Substitutions in a minibinder against an RNase H-like domain protein

The target is the reverse transcriptase RNase H-like domain-containing protein of Austropuccinia psidii MF-1.

Target sequence, possibly a single domain: MPQNKKEIQSFLGFSGYHRHHIKDFASIARPLDKLCDKDTVFEMTVDRVKAFESLRQALTTAPHSLMPDFKLPFKLYIDASGDGLGAALHQVQMINHKPVEGPICFISRKIKPTEARYVESQMEFLCLVWALEKLNCLLEGCVFEVITDCTAVKSLLNMKTPNRNSFSLKASTL

Starting binder sequence: MFKFTPELAKKLGINFDNGEDDVIKLFDYMNEKGKKISLEEIKQFMLEFLIRYLEYLKKKKKKQ

A model of the two together, with the target as the first chain:
Amino acid sequence: MPQNKKEIQSFLGFSGYHRHHIKDFASIARPLDKLCDKDTVFEMTVDRVKAFESLRQALTTAPHSLMPDFKLPFKLYIDASGDGLGAALHQVQMINHKPVEGPICFISRKIKPTEARYVESQMEFLCLVWALEKLNCLLEGCVFEVITDCTAVKSLLNMKTPNRNSFSLKASTL
Amino acid sequence: MFKFTPELAKKLGINFDNGEDDVIKLFDYMNEKGKKISLEEIKQFMLEFLIRYLEYLKKKKKKQ
């Protein structure tokens, strides 16, 4: 059960990535939408509890996706190819006392014609920025690790800087 | 040293409203500089952009 506005905003963002599996998503989510307003006091009224539970139940029937735990780190897999940009958000959760990695969501888009002029490392960095923007509702305020096979991006993300503030940017090779 | 600064961001029209567009502006700027920039300088430059972009995304969420 969400305990603050940030958890509601993150849950609505996650639910939105899966809205194609949820009939009447906008109507079901409406009681929760006002909790995203800056001036609204956080309160889980009866209708808001019902809305949350309806969305949660619909999401548990979504094939092969974990419900995110916003207290745990995420893994962001990125891949740029000649055909498109792709990103998969995963998480390792303790299920039956064992660490289990599973998917949270997947996003993709095609390469634009103007992007054909950039080299692989440039396209992978573009993919990273694109994924961060698209998945911001899930990743904001959370710890996450970037998984890439691009040596230049991996090297970039593991560089030490004097002004590296609070963002947990790590990179790993598959 | 070649650095991403607020002054350079303003010169290039980088405002963080669209991260993909801003990256394209950075790539075109770096490509114009050509051989003058080492790989380590490119990585430092792009890392500084990324850090500021993430800070912008955090602030943008709070304003909503």
């Amino acid at each position: 059960m969400p305990q603050n506005k940030k958890e509601i905003q993150s849950f609505l963002g996650f639910s939105g990535y899966h809205r194609h599996h949820i009939k009447d998503f906008a109507s079901i989510a409406r009681p929760l939408d006002k909790l995203c307003d800056k001036d609204t006091v956080f309160e889980m009224t009866v209708d808001r509890v019902k809305a949350f539970e309806s969305l949660r139940q619909a999401l548990t029937t979504a094939p092969h996706s974990l419900m995110p735990d916003f207290k745990l780190p995420f893994k962001l897999y990125i891949d740029a190819s000649g055909d498109g940009l792709g990103a998969a958000l995963h998480q390792v959760q303790m299920i039956n006392h064992k660490p289990v990695e599973g998917p949270i969501c997947f996003i993709s888009r095609k390469i634009k014609p103007t992007e054909a002029r950039y080299v692989e490392s440039q396209m992978e960095f573009l993919c990273l920025v694109w994924a961060l923007e698209k998945l911001n509702c899930l990743l904001e305020g959370c710890v996450f690790e970037v998984i890439t096979d691009c040596t230049a991006v991996k090297s970039l993300l593991n560089m030490k800087t004097p002004n590296r503030n609070s963002f947990s940017l790590k990179a790993s090779t598959l | 040293m070649f650095k991403f600064t607020p002054e350079l961001a303003k010169k290039l029209g980088i405002n963080f409203d669209n991260g993909e567009d801003d990256v394209i502006k950075l790539f075109d700027y770096m490509n114009e500089k050509g051989k003058k920039i080492s790989l380590e300088e490119i990585k430092q430059f792009m890392l500084e952009f990324l850090i500021r972009y993430l800070e912008y995304l955090k602030k943008k969420k709070k304003k909503q």

All structures are computed, and whether a substitution strengthens, weakens or preserves binding is likewise predicted rather than measured.

The first mutant of the binder combines Phe27Lys in helix 2 with Lys43Tyr in helix 3, and is predicted to destabilize the complex greatly. Originally, Phe27 lies against target Tyr118, Gln122 and Phe125, while Lys43 hydrogen-bonds to target Ser155. The mutant cannot be placed reliably on the target, so its contacts are unknown. A charge in an aromatic patch is a plausible cause, although the tyrosine may contribute.

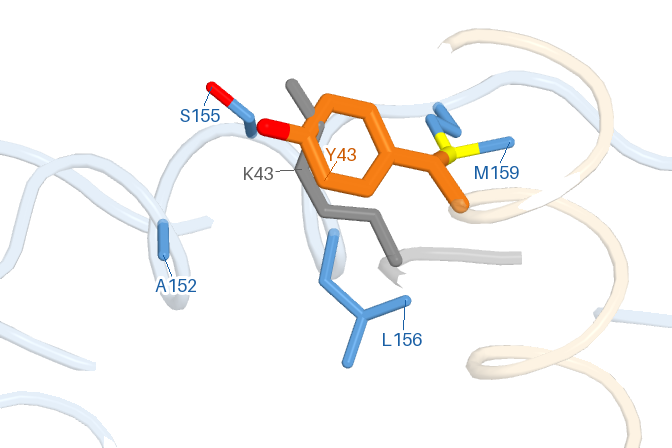
Binder Lys43Tyr near target Ser155, Leu156 and Met159, with the old side chain gray, the new one orange and target residues blue. In every panel, a dashed line is a polar contact in that particular model; the text goes by what most predictions agree on, which may be fewer bonds.

For Leu50Lys with Lys61Asn, both in helix 3 of the starting design, the predicted effect is strongly negative. Leu50 ordinarily rests on target Phe125 and Lys61 on target Glu140, but the mutant has no dependable binding mode. It probably suffers from adding a charge to a nonpolar contact, removing one beside an acidic residue, or both.

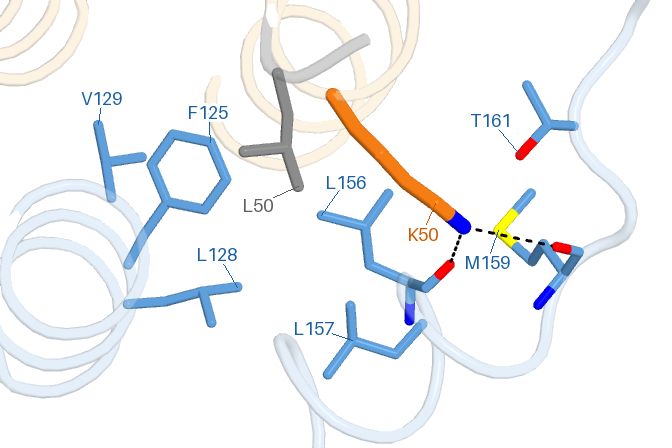
Binder Leu50Lys among target Phe125, Leu128, Val129 and Leu156.

Glu20Lys in helix 2 and Tyr53Val in helix 3 are together predicted to destabilize the complex severely. Glu20 forms a salt bridge with target Arg109, whereas Lys20 merely lies against it and brings a like charge close to target Lys112. Tyr53 covers target Val129 and hydrogen-bonds to target Glu133, and the shorter valine keeps neither contact. Either loss could explain the result, and the starting design is retained.

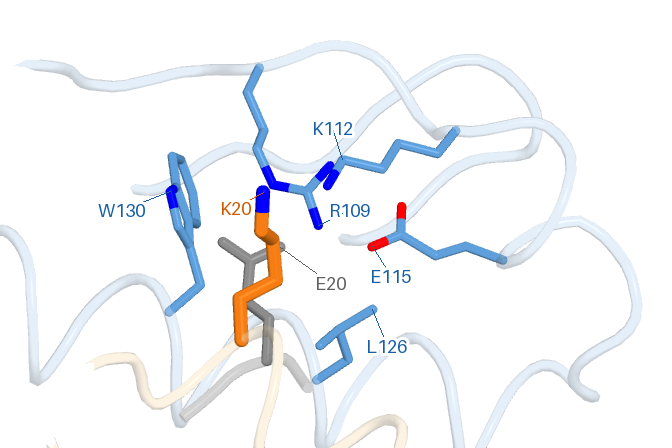
Binder Glu20Lys beside target Arg109, Lys112 and Glu115.

Ile24Leu in helix 2 and Gln44Met in helix 3 are together predicted to stabilize the complex. Leu24 keeps the contact with target Tyr118 and adds target Glu115, while Met44, like the glutamine, meets target Met159. Nearby, binder Phe27 gains target Leu126, and binder Asp28 settles against target Tyr118. Leucine, which branches farther from the backbone, may let helix 2 fit more closely, but its share is not isolated. Both substitutions are carried forward in the best design so far.

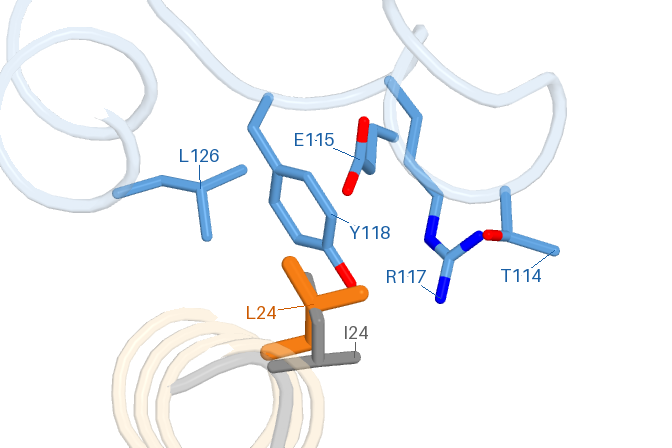
Binder Ile24Leu beside target Glu115, Tyr118 and Leu126.

On this new background, Met46Val in helix 3 with Gln64Tyr at the C-terminus has a negative predicted effect. Valine retains the methionine's partners, target Phe125 and Leu156, and binder residue 64 only grazes the target in either form. These contacts explain little, though elsewhere binder Phe27 loses target Leu126, and binder Lys61 loses both target Glu140 and a hydrogen bond to the backbone of target Cys137.

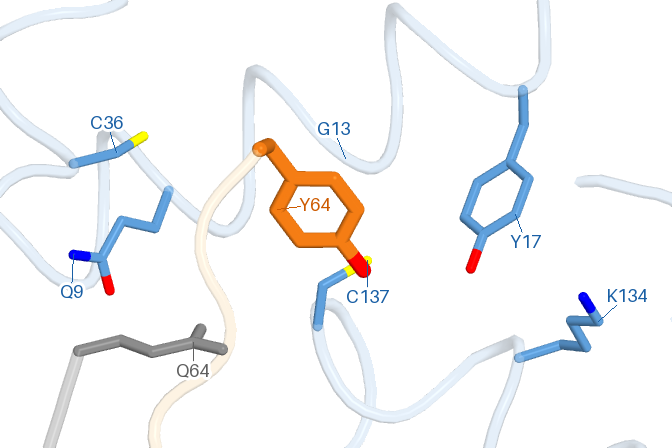
Binder Gln64Tyr near target Gln9, Gly13 and Cys137, with the old binder superimposed on the new pose.

A mutant bearing Leu47Ile and Arg52Trp, both in helix 3, is predicted to destabilize the complex. Ile47 preserves the leucine's contact with target Leu156 and also reaches target Thr161, while neither side chain at binder position 52 engages the target consistently. Target Leu126 exchanges binder Phe27 for Leu24 as a partner, but the contacts offer no clear cause.

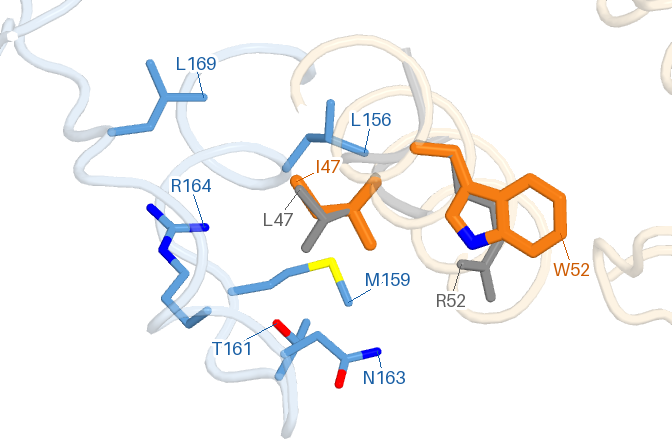
Binder Leu47Ile and Arg52Trp with target Leu156, Met159, Thr161 and Arg164.

The predicted effect of Asn31Leu in helix 2 with Leu54Phe in helix 3 is strongly negative. In the best design so far, Asn31 hydrogen-bonds to target Gln122, and Leu54 fits among target Leu132, Phe167 and Leu169. No trustworthy arrangement emerges for the mutant. A leucine side chain cannot supply that hydrogen bond, and phenylalanine may be the wrong shape for the nonpolar site.

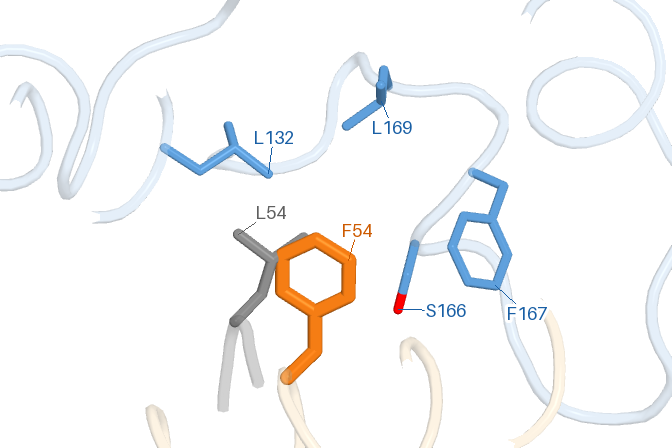
Binder Leu54Phe among target Leu132, Phe167 and Leu169.

The reversion Met44Gln, paired with Leu57Lys in the same helix, is predicted to leave stability about unchanged. Gln44 still meets target Met159. Lys57 only brushes target Glu133 and Asn136, against which the leucine sits, while the backbone of binder Gly19 gains a hydrogen bond to that glutamate. Both positions appear tolerant, unless their effects cancel. The best design so far keeps Met44 and Leu57.

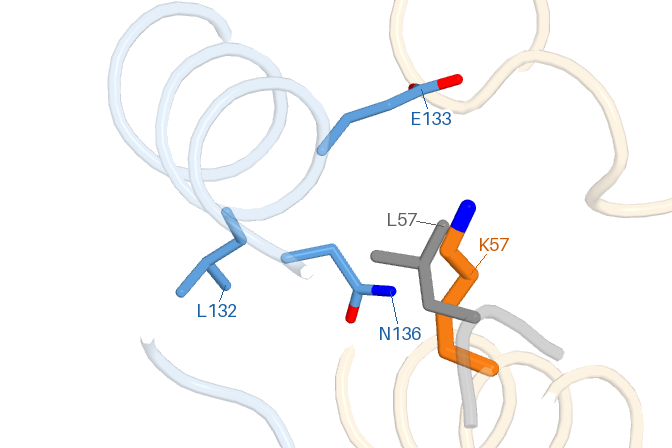
Binder Leu57Lys beside target Leu132, Glu133 and Asn136.

Introducing Leu24Pro and Asp28Phe into helix 2 is predicted to destabilize the complex. Pro24 gives up target Glu115 and scarcely reaches target Tyr118. Phe28 finds no lasting partner, forfeiting the aspartate's salt bridge to target Arg117 and hydrogen bond to target Tyr118. Proline may also strain the helix. New salt bridges from binder Glu20 and Asp21 to target Lys112 apparently do not compensate.

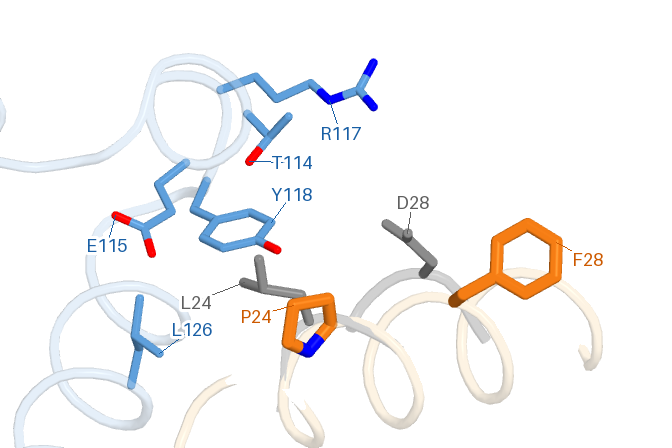
Binder Leu24Pro and Asp28Phe beside target Glu115, Arg117 and Tyr118.

Phe27Lys with Asn31His, a turn apart in helix 2, has a large negative predicted effect. The mutant removes the ring that contacts target Tyr118, Gln122, Phe125 and Leu126, along with the amide that bonds to target Gln122, and its position on the target is uncertain. Both mutants containing Lys27 thus fare badly, suggesting that this patch resists a charge, although each carries another substitution.

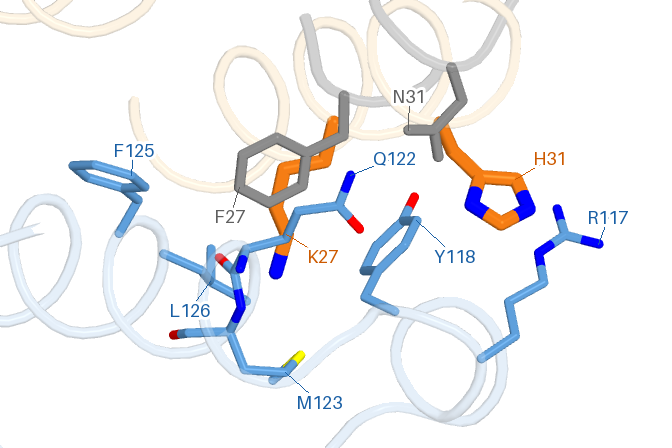
Binder Phe27Lys and Asn31His with target Tyr118, Gln122, Phe125 and Leu126.

For Glu20Ala with Asp28Glu, also in helix 2, the predicted effect is roughly neutral. Ala20 loses the salt bridge to target Arg109 and close contact with target Leu126 and Trp130. Glu28 preserves the salt bridge to target Arg117 and the hydrogen bond to target Tyr118. The Glu20 salt bridge therefore seems dispensable here, as does the hydrogen bond from binder Asn31 to target Gln122, which also disappears. Neither substitution is adopted.

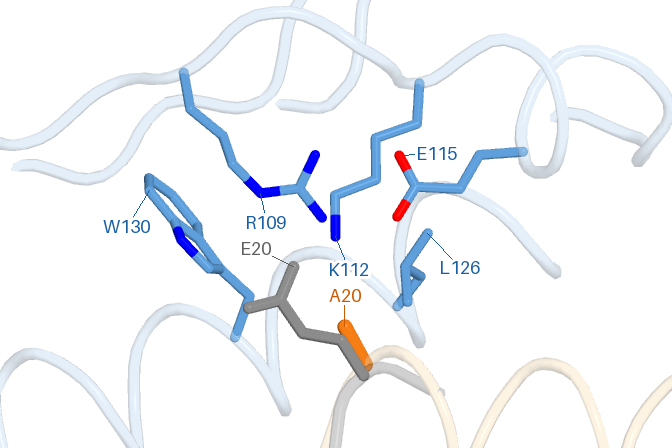
Binder Glu20Ala near target Arg109, Leu126 and Trp130.

Combining Glu20Lys with Val23Ala in helix 2 is predicted to destabilize the complex greatly. Lys20 touches target Arg109 and Leu126 without forming a salt bridge. Val23 nestles among target Phe125, Leu126 and Val129, whereas alanine hardly reaches this surface. Since the Ala20 mutant tolerates losing the acid, the likelier causes are a positive charge beside target Arg109, a gap in the hydrophobic packing, or both.

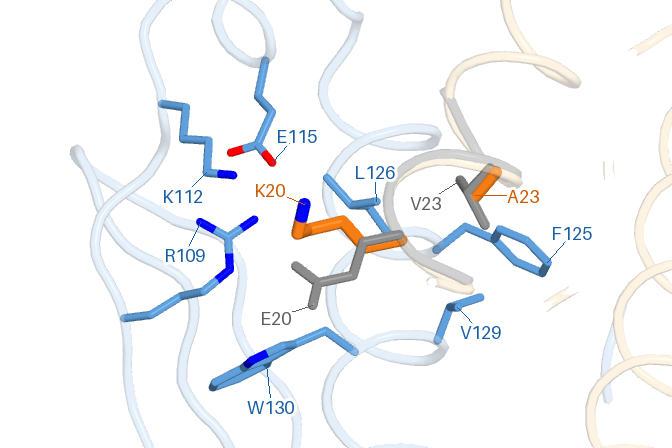
Binder Glu20Lys and Val23Ala with target Arg109, Phe125, Leu126 and Val129.

With Asp28Arg in helix 2 and Leu50Ser in helix 3, the predicted effect is strongly negative. No reliable model of this complex results, so only the former contacts offer a guide. Arg28 would face target Arg117 with a like charge in place of a salt bridge, and the small, polar Ser50 would probably cover target Phe125 poorly compared with leucine.

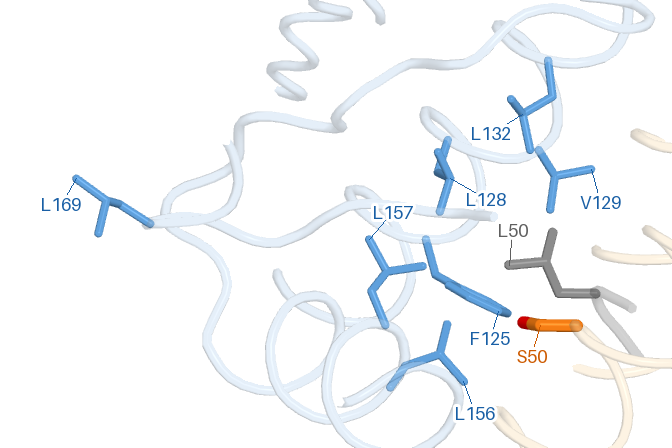
Binder Leu50Ser among target Phe125, Leu128, Val129 and Leu156.

Gly19Phe in helix 2 and Lys58His in helix 3 are jointly predicted to destabilize the complex severely. Gly19 only skims target Val129, and Lys58 lies against target Glu140. A bulky ring may not fit where the glycine sits, and a mostly neutral histidine may suit the glutamate less well than lysine. The mutant's placement is too uncertain to distinguish these explanations.

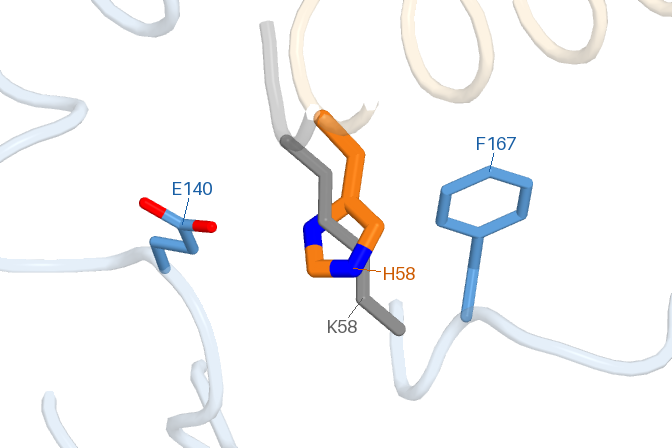
Binder Lys58His near target Glu140 and Phe167.

The pair Phe27Met and Leu54Phe has a large negative predicted effect. In helix 2, Met27 keeps target Tyr118 and Gln122 but loses target Phe125 and Leu126. In helix 3, Phe54 keeps target Leu132 and Phe167 but loses target Leu169. Both replacements are nonpolar, which suggests that shape matters as well as hydrophobicity at one or both sites.

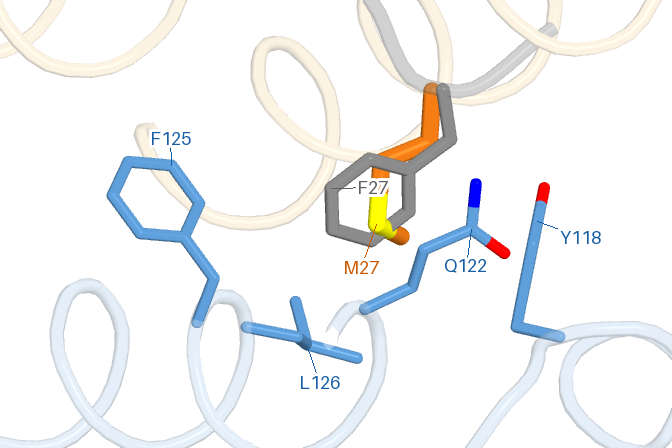
Binder Phe27Met with target Tyr118, Gln122, Phe125 and Leu126.

Gly19Pro in helix 2 and Glu55His in helix 3 are jointly predicted to stabilize the complex. Pro19 rests against target Glu133, where glycine offers only a glancing contact with target Val129. His55, like the glutamate, lies on target Phe167. A compact proline may steady the start of the helix without the bulk of phenylalanine, and histidine may suit an aromatic neighbour better than a carboxylate does. Neither is tested alone, and both enter the best design so far, even though binder Leu54 loses target Leu132.

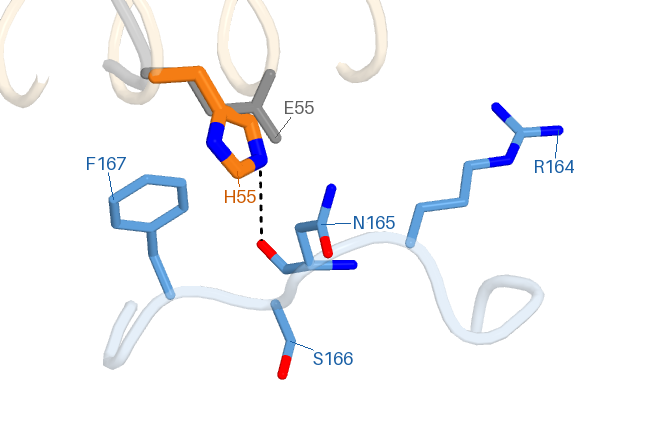
Binder Glu55His near target Arg164 and Phe167.

Adding Lys43Asn and Glu48Asp to helix 3 of that design is predicted to leave stability much the same. Asn43 stays against target Met159 but loses the lysine's packing and hydrogen bond with target Ser155, implying that these contribute little. Neither acid at binder position 48 has a persistent target partner. The pair is not retained.

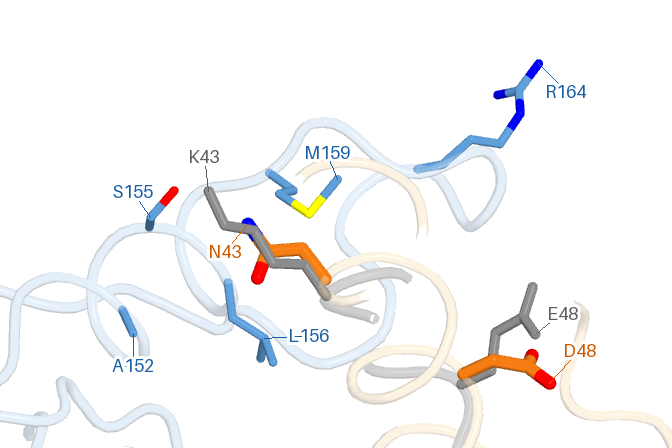
Binder Lys43Asn and Glu48Asp with target Ser155, Met159 and Arg164.

The best design overall carries Gly19Pro, Ile24Leu, Gln44Met and Glu55His. It is predicted to form a more stable complex than the starting binder, and its interface is modelled with confidence.

Final binder sequence: MFKFTPELAKKLGINFDNPEDDVLKLFDYMNEKGKKISLEEIKMFMLEFLIRYLHYLKKKKKKQ

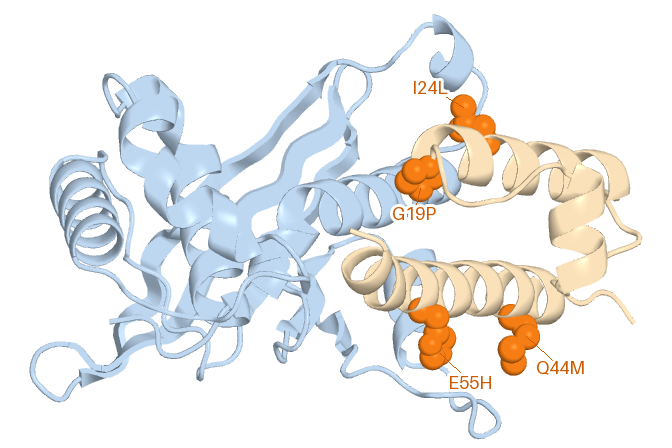
The final complex, with the target pale blue, the binder pale orange and the side chains from Gly19Pro, Ile24Leu, Gln44Met and Glu55His as orange spheres.

The predictions favor a binder that covers target Phe125, Leu126 and Val129 with closely fitting nonpolar side chains, although paired substitutions make each positional preference an inference. Binder Val23, an aromatic Phe27 and Leu50 form this core, supported by Met46, Phe49 and Tyr53. Leucine is favored at binder position 24 against target Tyr118, at 47 against target Leu156, and at 54 against target Phe167 and Leu169. An acid at binder position 28, either aspartate or glutamate, complements target Arg117.

At the margins, the predictions favor binder Pro19 beside target Glu133, His55 on target Phe167 and lysines near target Glu140, while binder positions 43, 44, 48 and 57 appear more permissive. They disfavor charged or small residues in the core, positive charges facing target Arg109 or Arg117, phenylalanine at binder positions 19 and 54, and proline within helix 2 at position 24.